The target is human COQ4 (ubiquinone biosynthesis protein COQ4 homolog, mitochondrial).

Target sequence: SDGAGPLYSHHLPTSPLQKGLLAAGSAAMALYNPYRHDMVAVLGETTGHRTLKVLRDQMRRDPEGAQILQERPRISTSTLDLGKLQSLPEGSLGREYLRFLDVNRVSPDTRAPTRFVDDEELAYVIQRYREVHDMLHTLLGMPTNILGEIVVKWFEAVQTGLPMCILGAFFGPIRLGAQSLQVLVSELIPWAVQNGRRAPCVLNLYYERRWEQSLRALREELGITAPPMHVQGLA

Starting antibody Fv, numbered sequentially along each chain: VH: QVQLVQSGAEVKKPGASVKVSCKASGYTFTDYYMHWVRQAPGQGLEWMGYISPNTGGTKYAQNFQDRVTMTRDTSISTAYMELSRLRSDDTAVYYCAREGKTNYYFGYFDYWGQGTTVTVSS VL: DIVMSQSPSSLSASVGDRVTITCKSSQSVLWSRNNKNYLAWYQQKPGKSPKLLIYWASTRESGVPDRFSGSGSGTDFTLTISSLQPEDFATYYCQQHHSWYTFGQGTKLEIK

Co-folded model of the target and the binder:
């Protein structure tokens, strides 16, 4: 990088050539080892600029999305009140999100800081997307197994257009067995694409203000239908 | 029962600052956004901005962006509005108002404080 | 920003009269995702803080007499008092909360 100061806390300025090299290398590494979450993050940050601008602009036009951009909420173990979520009624967004974390043994704190996005606001947008990913599992009723992640990636690809989501959606199925692949192609992809086209942009949802909302009511608000089958047992 | 109790009347000179408090009771303070609305004598209501008591996040109306600061102390369930570089046209009653939760983003104001009269005169 | 305009700016009426106050917004306040109009009505008596009367354009707040009703959609809204009572002497404000927050300039209701 040159001598210019950072635009935000972890920013690493890079030239267009450096971005091209990082994008190519991270894509190769992520395809070889999908558990290289650092490489998936680098890929998203170096290839997403134009798409992130489109997402940011539509968030600005949505009243709820504009509030998110103004306040810059974060989802992490330091910002979540787990006791409050546990106290919520059965079937509320917050209670079901907590159950999702428990059942799938995941934590909201696994996300690396954003480094290679050369705009402070766009850096927040990709960071927000990463932080709300588990909400999308909750909304769609998808587990964190390989099949569930691929289905969510198809929804995200339609919703966001992010190159990393498109790559994951098309190349993730390479690791599936024949039965899972058949079900994915014949049932789950059509469902995910249909819901992705129908639903409004899910980045416009201020989840932290909606913990008390019935998950059923939220799905109805978004036009999200029940999945065609339970995915948990197919992996 | 929900109650918002504001600090007492203030008389200030131009150029000074004023800090109005709003103490909340009867509900979980951090669950509801707090707004500030002012009303000049004989005039209508003017929205000044809000604070999220949970996160401290704020939004100020454009007219006040350079002069207003909204804060809160969650340990005593109290919100504050500070207006600096006071002018005579800042003479008004200043209200705090709680935003209800019925729509999960922008709400209507279901409970209001009693108002604090701020008079700016030389 | 959405601008709110009320009319009339003041009016006088007798006890028992039917009174209508209008409010217009510069942009629609209808949120298509839930089909609700993000418009509220407040009553403010002299020397008192405002009190919520109507939310979502037509829903009465708890404890508000049923002589108060709201109607309208999109950009045009109406507050109606079906049989005016002496305690209804006040100033009435509409407010949009669809995109940030904006109040109308108010309508002063005087009872003859």
């Amino acid at each position: 990088s040159d001598g210019a100061g950072p635009l935000y806390s972890h920013h690493l300025p890079t030239s267009p050539l450096q971005k091209g090299l990082l994008a190519a290398g991270s894509a190769a590494m992520a395809l070889y080892n999908p558990y290289r979450h650092d490489m998936v993050a680098v890929l998203g940050e170096t290839t997403g600029h134009r798409t992130l601008k489109v997402l940011r602009d539509q968030m600005r036009r949505d009243p709820e999305g504009a509030q998110i951009l103004q306040e810059r909420p974060r989802i992490s173990t330091s910002t979540l009140d787990l006791g409050k979520l546990q106290s919520l009624p059965e079937g509320s967004l917050g209670r079901e999100y907590l159950r999702f974390l428990d059942v799938n043994r995941v934590s909201p704190d696994t996300r690396a800081p954003t480094r290679f996005v050369d705009d402070e606001e766009l850096a927040y947008v990709i960071q927000r997307y990463r932080e709300v990913h588990d909400m999308l599992h909750t909304l769609l009723g998808m587990p964190t197994n390989i099949l569930g992640e691929i289905v969510v990636k198809w929804f995200e690809a339609v919703q966001t257009g992010l190159p990393m989501c498109i790559l994951g959606a098309f190349f993730g199925p390479i690791r599936l067995g024949a039965q899972s692949l058949q079900v994915l192609v014949s049932e789950l992809i059509p469902w995910a694409v249909q819901n992705g086209r129908r639903a409004p942009c899910v980045l416009n949802l201020y989840y932290e203000r909606r913990w008390e909302q019935s998950l059923r009511a939220l799905r109805e608000e978004l036009g999200i239908t029940a999945p065609p089958m339970h995915v948990q047992g197919l992996a | 029962q929900v109650q918002l109790v504001q600090s007492g009347a203030e008389v200030k000179k131009p150029g000074a600052s004023v800090k109005v408090s709003c103490k909340a009771s009867g509900y979980t303070f951090t669950d509801y956004y707090m707004h500030w609305v002012r009303q000049a004598p004989g005039q209508g209501l003017e929205w000044m901005g809000y604070i999220s008591p949970n996160t401290g996040g704020t939004k100020y109306a454009q007219n006040f962006q350079d002069r207003v600061t909204m804060t809160r102390d969650t340990s005593i369930s109290t919100a504050y509005m500070e207006l600096s570089r006071l002018r005579s046209d800042d003479t008004a009653v200043y209200y705090c108002a709680r935003e209800g939760k019925t729509n999960y983003y922008f709400g209507y104001f279901d409970y209001w404080g009693q108002g604090t009269t701020v008079t700016v005169s030389s | 920003d959405i601008v709110m305009s009320q009319s009339p700016s003041s009016l006088s009426a007798s006890v028992g009269d039917r009174v209508t106050i209008t409010c217009k917004s510069s942009q629609s306040v209808l949120w298509s995702r839930n089909n609700k109009n993000y418009l509220a009505w407040y009553q403010q008596k002299p020397g008192k803080s405002p009190k919520l009367l109507i939310y979502w354009a037509s829903t009465r707040e708890s404890g508000v007499p049923d002589r108060f009703s709201g109607s309208g959609s999109g950009t045009d809204f109406t507050l109606t008092i079906s049989s005016l009572q002496p305690e209804d002497f006040a100033t009435y404000y509409c407010q949009q909360h669809h995109s940030w927050y904006t109040f109308g300039q108010g309508t002063k209701l005087e009872i003859k």

Every structure and outcome here comes from computational prediction, and none rests on a binding measurement.

The first variant has tyrosine in place of heavy-chain Phe106, a CDR-H3 residue that only grazes the target's Arg209. The edit is predicted to destabilize the complex severely, and the starting design remains the current lead. The antibody can no longer be placed reliably on the target, so contacts cannot explain the loss. One possibility is that the added hydroxyl would be buried without a hydrogen-bond partner.

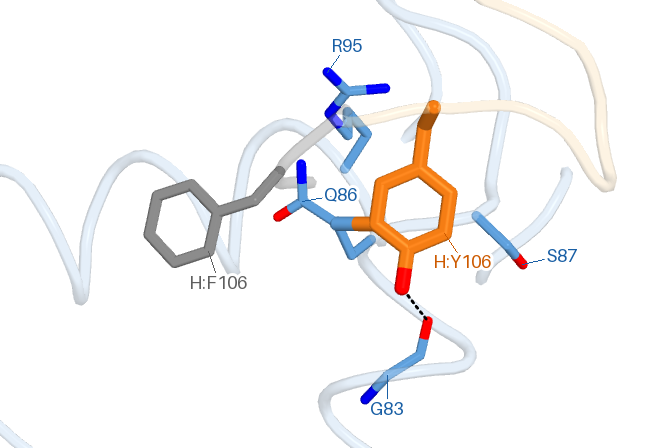
Tyrosine (orange) in place of heavy-chain Phe106 (gray), with the previous binder overlaid on the new pose and target Gly83, Gln86, Ser87 and Arg95 in blue. The close-ups each come from a single predicted structure, whose polar contacts are dashed; the text counts only contacts that most of the models share.

Next comes methionine in place of light-chain Trp100, whose ring reaches from CDR-L3 to lie against Ala66, Gln67 and Gln70 on a target helix. Computed binding goes down sharply, and the tryptophan stays. No dependable binding pose emerges. Methionine is hydrophobic too, but its thin, flexible side chain probably cannot cover the helix as a broad indole does.

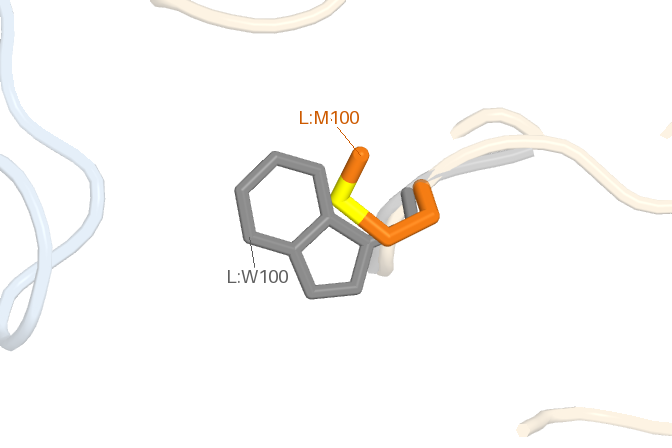
Methionine in place of light-chain Trp100, with the previous binder overlaid on the new pose.

In CDR-H3, consider tryptophan in place of heavy-chain Tyr104, which rests on Arg210 and Gln213 in a target loop. This variant is far inferior to the current lead by the score and is set aside. Its position on the target is too uncertain for new contacts to be assigned. The larger ring may be hard to accommodate in this version of the antibody.

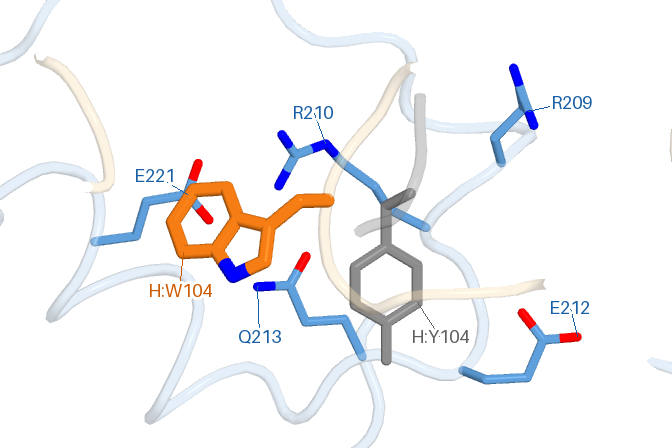
Tryptophan in place of heavy-chain Tyr104, shown with target Arg209, Arg210, Glu212, Gln213 and Glu221.

Another variant puts methionine in place of heavy-chain Tyr104, again exchanging the ring that meets target Arg210 and Gln213. The edit is predicted to impair binding and is not kept. Methionine finds no lasting contact with the target. Its neighbor, heavy-chain Tyr105, picks up hydrogen bonds to those same target residues, but these apparently do not repay the lost packing.

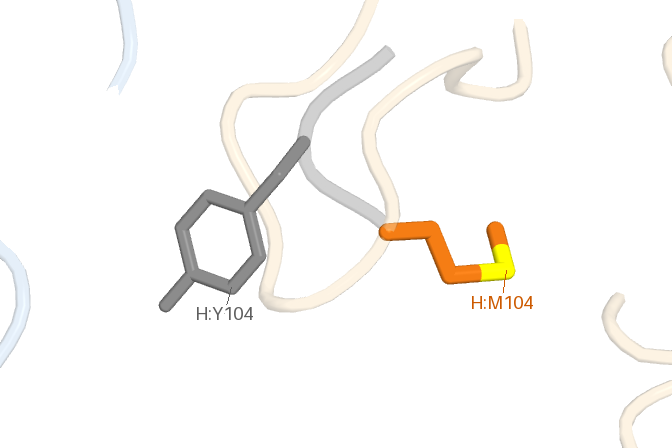
Methionine in place of heavy-chain Tyr104, with the previous binder superimposed on the new pose.

Now take tryptophan in place of heavy-chain Phe106, the residue in marginal contact with target Arg209. The edit is predicted to stabilize the complex, and this variant becomes the current lead. The indole packs against target Glu64 and Arg209, which suggests that it fills space phenylalanine leaves open. The gain comes even though heavy-chain Lys101 loses its salt bridge to target Glu212.

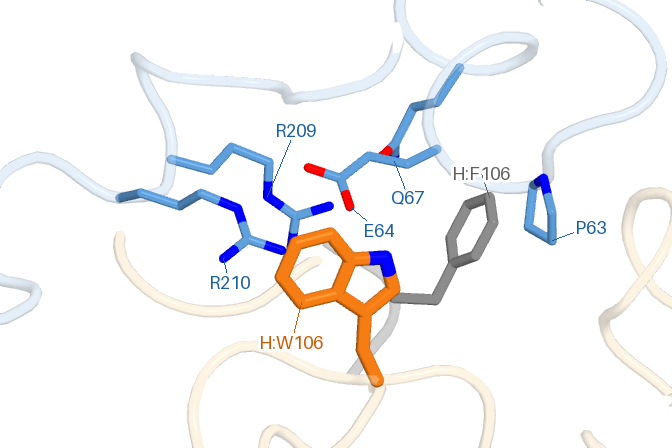
Tryptophan in place of heavy-chain Phe106, shown with target Pro63, Glu64, Gln67, Arg209 and Arg210.

The next variant combines tyrosine in place of heavy-chain Ser52 with tryptophan in place of heavy-chain Tyr104. The serine, in CDR-H2, just brushes target Glu71. In the current lead, Tyr104 lies against target Arg210, Glu212 and Gln213 and hydrogen-bonds to the Gln213 backbone. Together the edits are predicted to be about neutral, and neither is carried forward.

Heavy-chain Tyr52 now leans on target Arg209. Heavy-chain Trp104 covers the same residues as the tyrosine, giving up the bond to Gln213 while its own backbone bonds to target Arg210. Tryptophan at 104 is thus tolerated in this setting, though we cannot tell whether Tyr52, Trp106 or both make the difference.

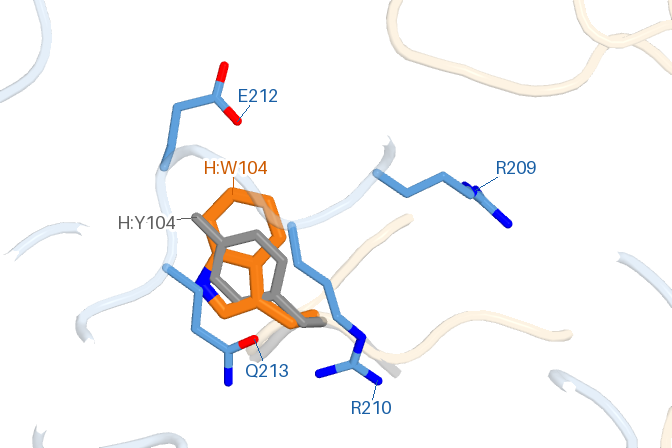
Tryptophan in place of heavy-chain Tyr104, shown with target Arg209, Arg210, Glu212 and Gln213.

Another pair of edits puts isoleucine in place of heavy-chain Tyr33 in CDR-H1 and histidine in place of heavy-chain Tyr50 in CDR-H2. Both tyrosines touch and hydrogen-bond to target Glu71, and Tyr33 also contacts target Gln67 and Arg209. The pair is predicted to be strongly deleterious, so the current lead stands. No trustworthy pose remains to inspect. Removing the hydroxyls that serve the Glu71 carboxylate is a plausible cause, but the share of each edit is unknown.

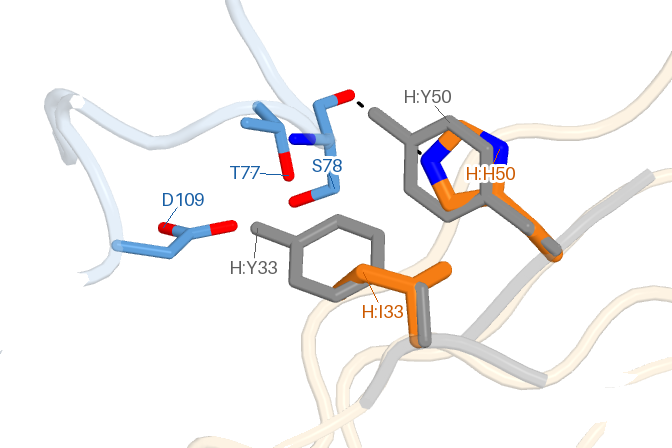
Isoleucine and histidine in place of heavy-chain Tyr33 and Tyr50, with the previous binder overlaid on the new pose and target Thr77, Ser78 and Asp109 drawn.

In CDR-L3, phenylalanine goes in place of light-chain His98, which sits against target Pro63. Computed binding goes up, and the edit joins heavy-chain Trp106 in the current lead. Phenylalanine contacts the same proline, and its nonpolar face is probably a better match for that ring. Indirect effects may also contribute: heavy-chain Glu99 regains a salt bridge with target Arg209, and light-chain Tyr101 forms a hydrogen bond to target Gln67.

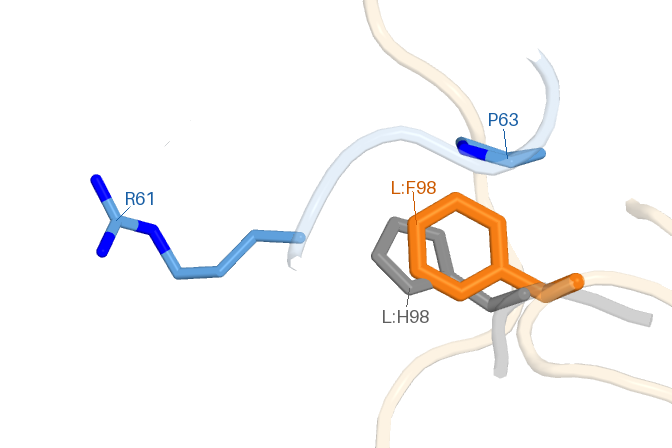
Phenylalanine in place of light-chain His98, shown with target Arg61 and Pro63.

Turn to CDR-L1, with leucine in place of light-chain Arg33. The arginine forms salt bridges with target Asp62 and Glu64, touches Pro200 and hydrogen-bonds to the Asn204 backbone, but it also lies near the positive charge of target Arg210. The edit is predicted to impair binding greatly and is dropped. Leucine retains only the Pro200 contact, and heavy-chain Tyr104 loses part of its hold on the target loop. The arginine's polar interactions seem to outweigh any repulsion it brings.

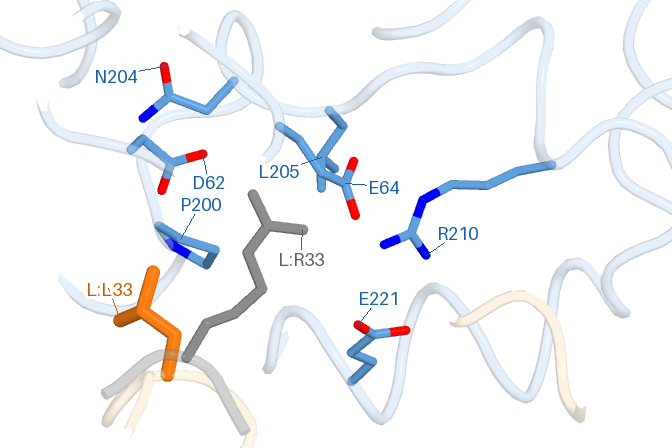
Leucine in place of light-chain Arg33, shown with target Asp62, Glu64, Pro200, Asn204 and Arg210.

In the same CDR, a variant has asparagine in place of light-chain Trp31, which hydrogen-bonds to target Asp62 and spreads over Asp62, Pro63 and Glu64. It is slightly inferior by the score, leaving the current lead unchanged. Asparagine scarcely reaches Pro63. The small penalty for so much lost contact suggests that the full bulk of tryptophan is not essential here.

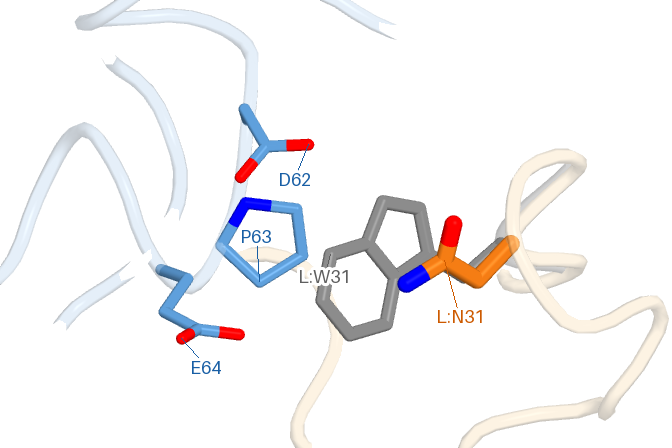
Asparagine in place of light-chain Trp31, shown with target Asp62, Pro63 and Glu64.

The following variant has tyrosine in place of light-chain Trp31, replacing the same indole over target Asp62, Pro63 and Glu64. The edit is predicted to improve binding and enters the current lead. Tyrosine preserves the hydrogen bond to Asp62 and the packing against Asp62 and Pro63. It no longer meets Glu64, and light-chain Arg33 loses its salt bridge to target Asp62 while gaining contact with Leu205. A smaller ring that still donates a hydrogen bond may fit more comfortably, although the contacts alone do not establish why.

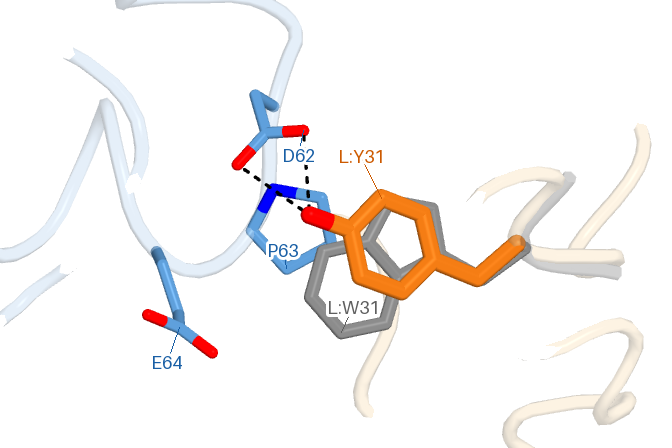
Tyrosine in place of light-chain Trp31, shown with target Asp62, Pro63 and Glu64.

Back in CDR-H3, glutamine goes in place of heavy-chain Tyr104. The tyrosine covers target Arg210, Glu212 and Gln213, bonding to the Gln213 backbone and, through its own backbone, to Arg210. Computed binding goes down, and tyrosine is retained. Glutamine keeps the Arg210 interactions and both touches and hydrogen-bonds to Gln213, but the packing against Glu212 is gone. As with methionine, a flexible side chain appears to be a poor substitute for the ring, even with new salt bridges forming elsewhere.

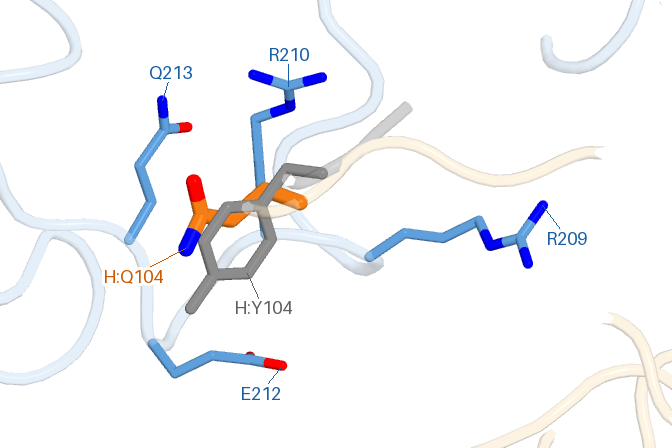
Glutamine in place of heavy-chain Tyr104, shown with target Arg209, Arg210, Glu212 and Gln213.

Consider next threonine in place of light-chain Trp100, the residue lying across target Ala66, Gln67 and Gln70. The edit is predicted to destabilize the complex greatly and is not adopted. Threonine makes no persistent contact with the target, and heavy-chain Tyr104 also loses its interactions with target Arg210. Taken with the methionine variant at light-chain 100, this suggests that the helix calls for a large, flat side chain.

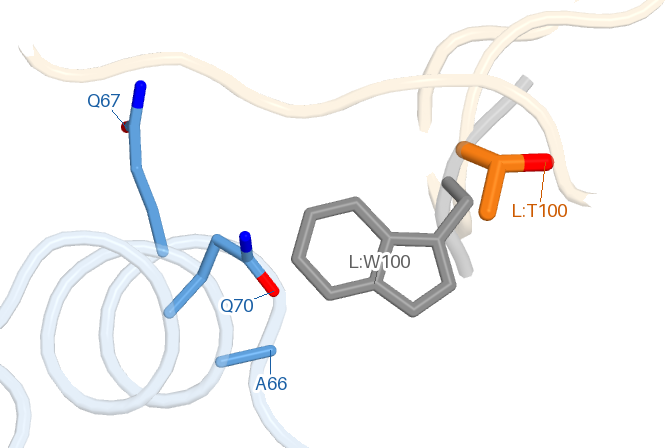
Threonine in place of light-chain Trp100, shown with target Ala66, Gln67 and Gln70.

A variant spanning both chains has glutamate in place of heavy-chain Asp31 and arginine in place of light-chain Tyr31. The aspartate, in CDR-H1, only skims target Lys84 in the current lead, while the tyrosine bonds to target Asp62 and rests on Asp62 and Pro63. The combination is predicted to be deleterious, and neither edit is kept.

Heavy-chain Glu31 forms a salt bridge with target Lys84 but sits near Glu212. Light-chain Arg31 pairs with target Asp62 and Glu64 and touches Pro63, but approaches Arg210. Like-charge repulsion or the missing aromatic ring may outweigh the new salt bridges, and the effects of the two edits cannot be separated.

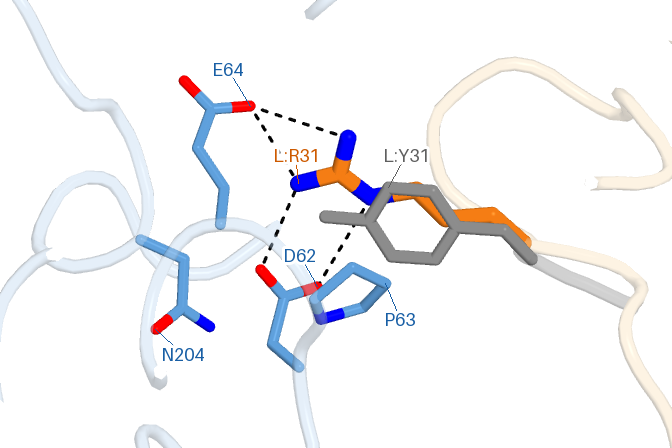
Arginine in place of light-chain Tyr31, shown with target Asp62, Pro63, Glu64 and Asn204.

The best design overall carries tryptophan in place of heavy-chain Phe106, phenylalanine in place of light-chain His98 and tyrosine in place of light-chain Trp31. It is far superior to the start by the score, and its interface is predicted with confidence.

Final sequence: VH: QVQLVQSGAEVKKPGASVKVSCKASGYTFTDYYMHWVRQAPGQGLEWMGYISPNTGGTKYAQNFQDRVTMTRDTSISTAYMELSRLRSDDTAVYYCAREGKTNYYWGYFDYWGQGTTVTVSS VL: DIVMSQSPSSLSASVGDRVTITCKSSQSVLYSRNNKNYLAWYQQKPGKSPKLLIYWASTRESGVPDRFSGSGSGTDFTLTISSLQPEDFATYYCQQHFSWYTFGQGTKLEIK

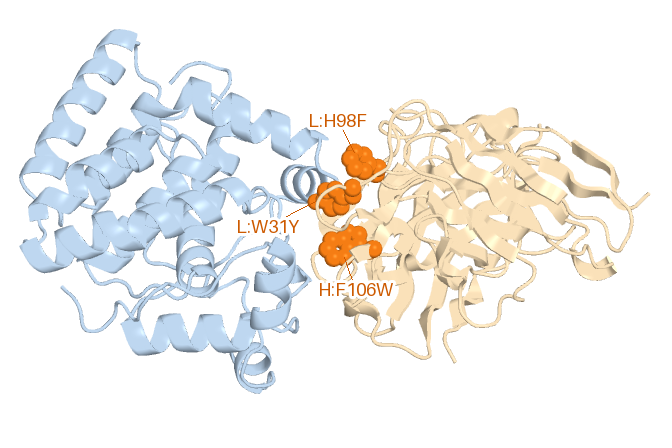
The whole final complex, with the target in pale blue, the binder in pale orange and the side chains that differ from the start as orange spheres.

Against COQ4, the predictions favor a largely aromatic interface, with each ring suited to its position. Around target Asp62 and Pro63, they prefer a hydrogen-bonding tyrosine at light-chain 31 and a nonpolar phenylalanine at light-chain 98. They favor tryptophan at light-chain 100, across target Ala66, Gln67 and Gln70, and at heavy-chain 106, against target Glu64 and Arg209. Heavy-chain 104 is best left as tyrosine on the target loop from Arg210 to Gln213, since tryptophan is tolerated there only alongside other edits. The target's acidic residues appear to want polar partners: light-chain Arg33 for Glu64, and heavy-chain Tyr33 and Tyr50, tested only as a pair, for Glu71.

The predictions disfavor trading the rings at light-chain 100 and heavy-chain 104 for small or flexible side chains, putting tyrosine at heavy-chain 106, or replacing light-chain Arg33 with a nonpolar leucine. They also give no support to seeking extra salt bridges at the cost of aromatic packing, particularly where the new charge lands beside a like one.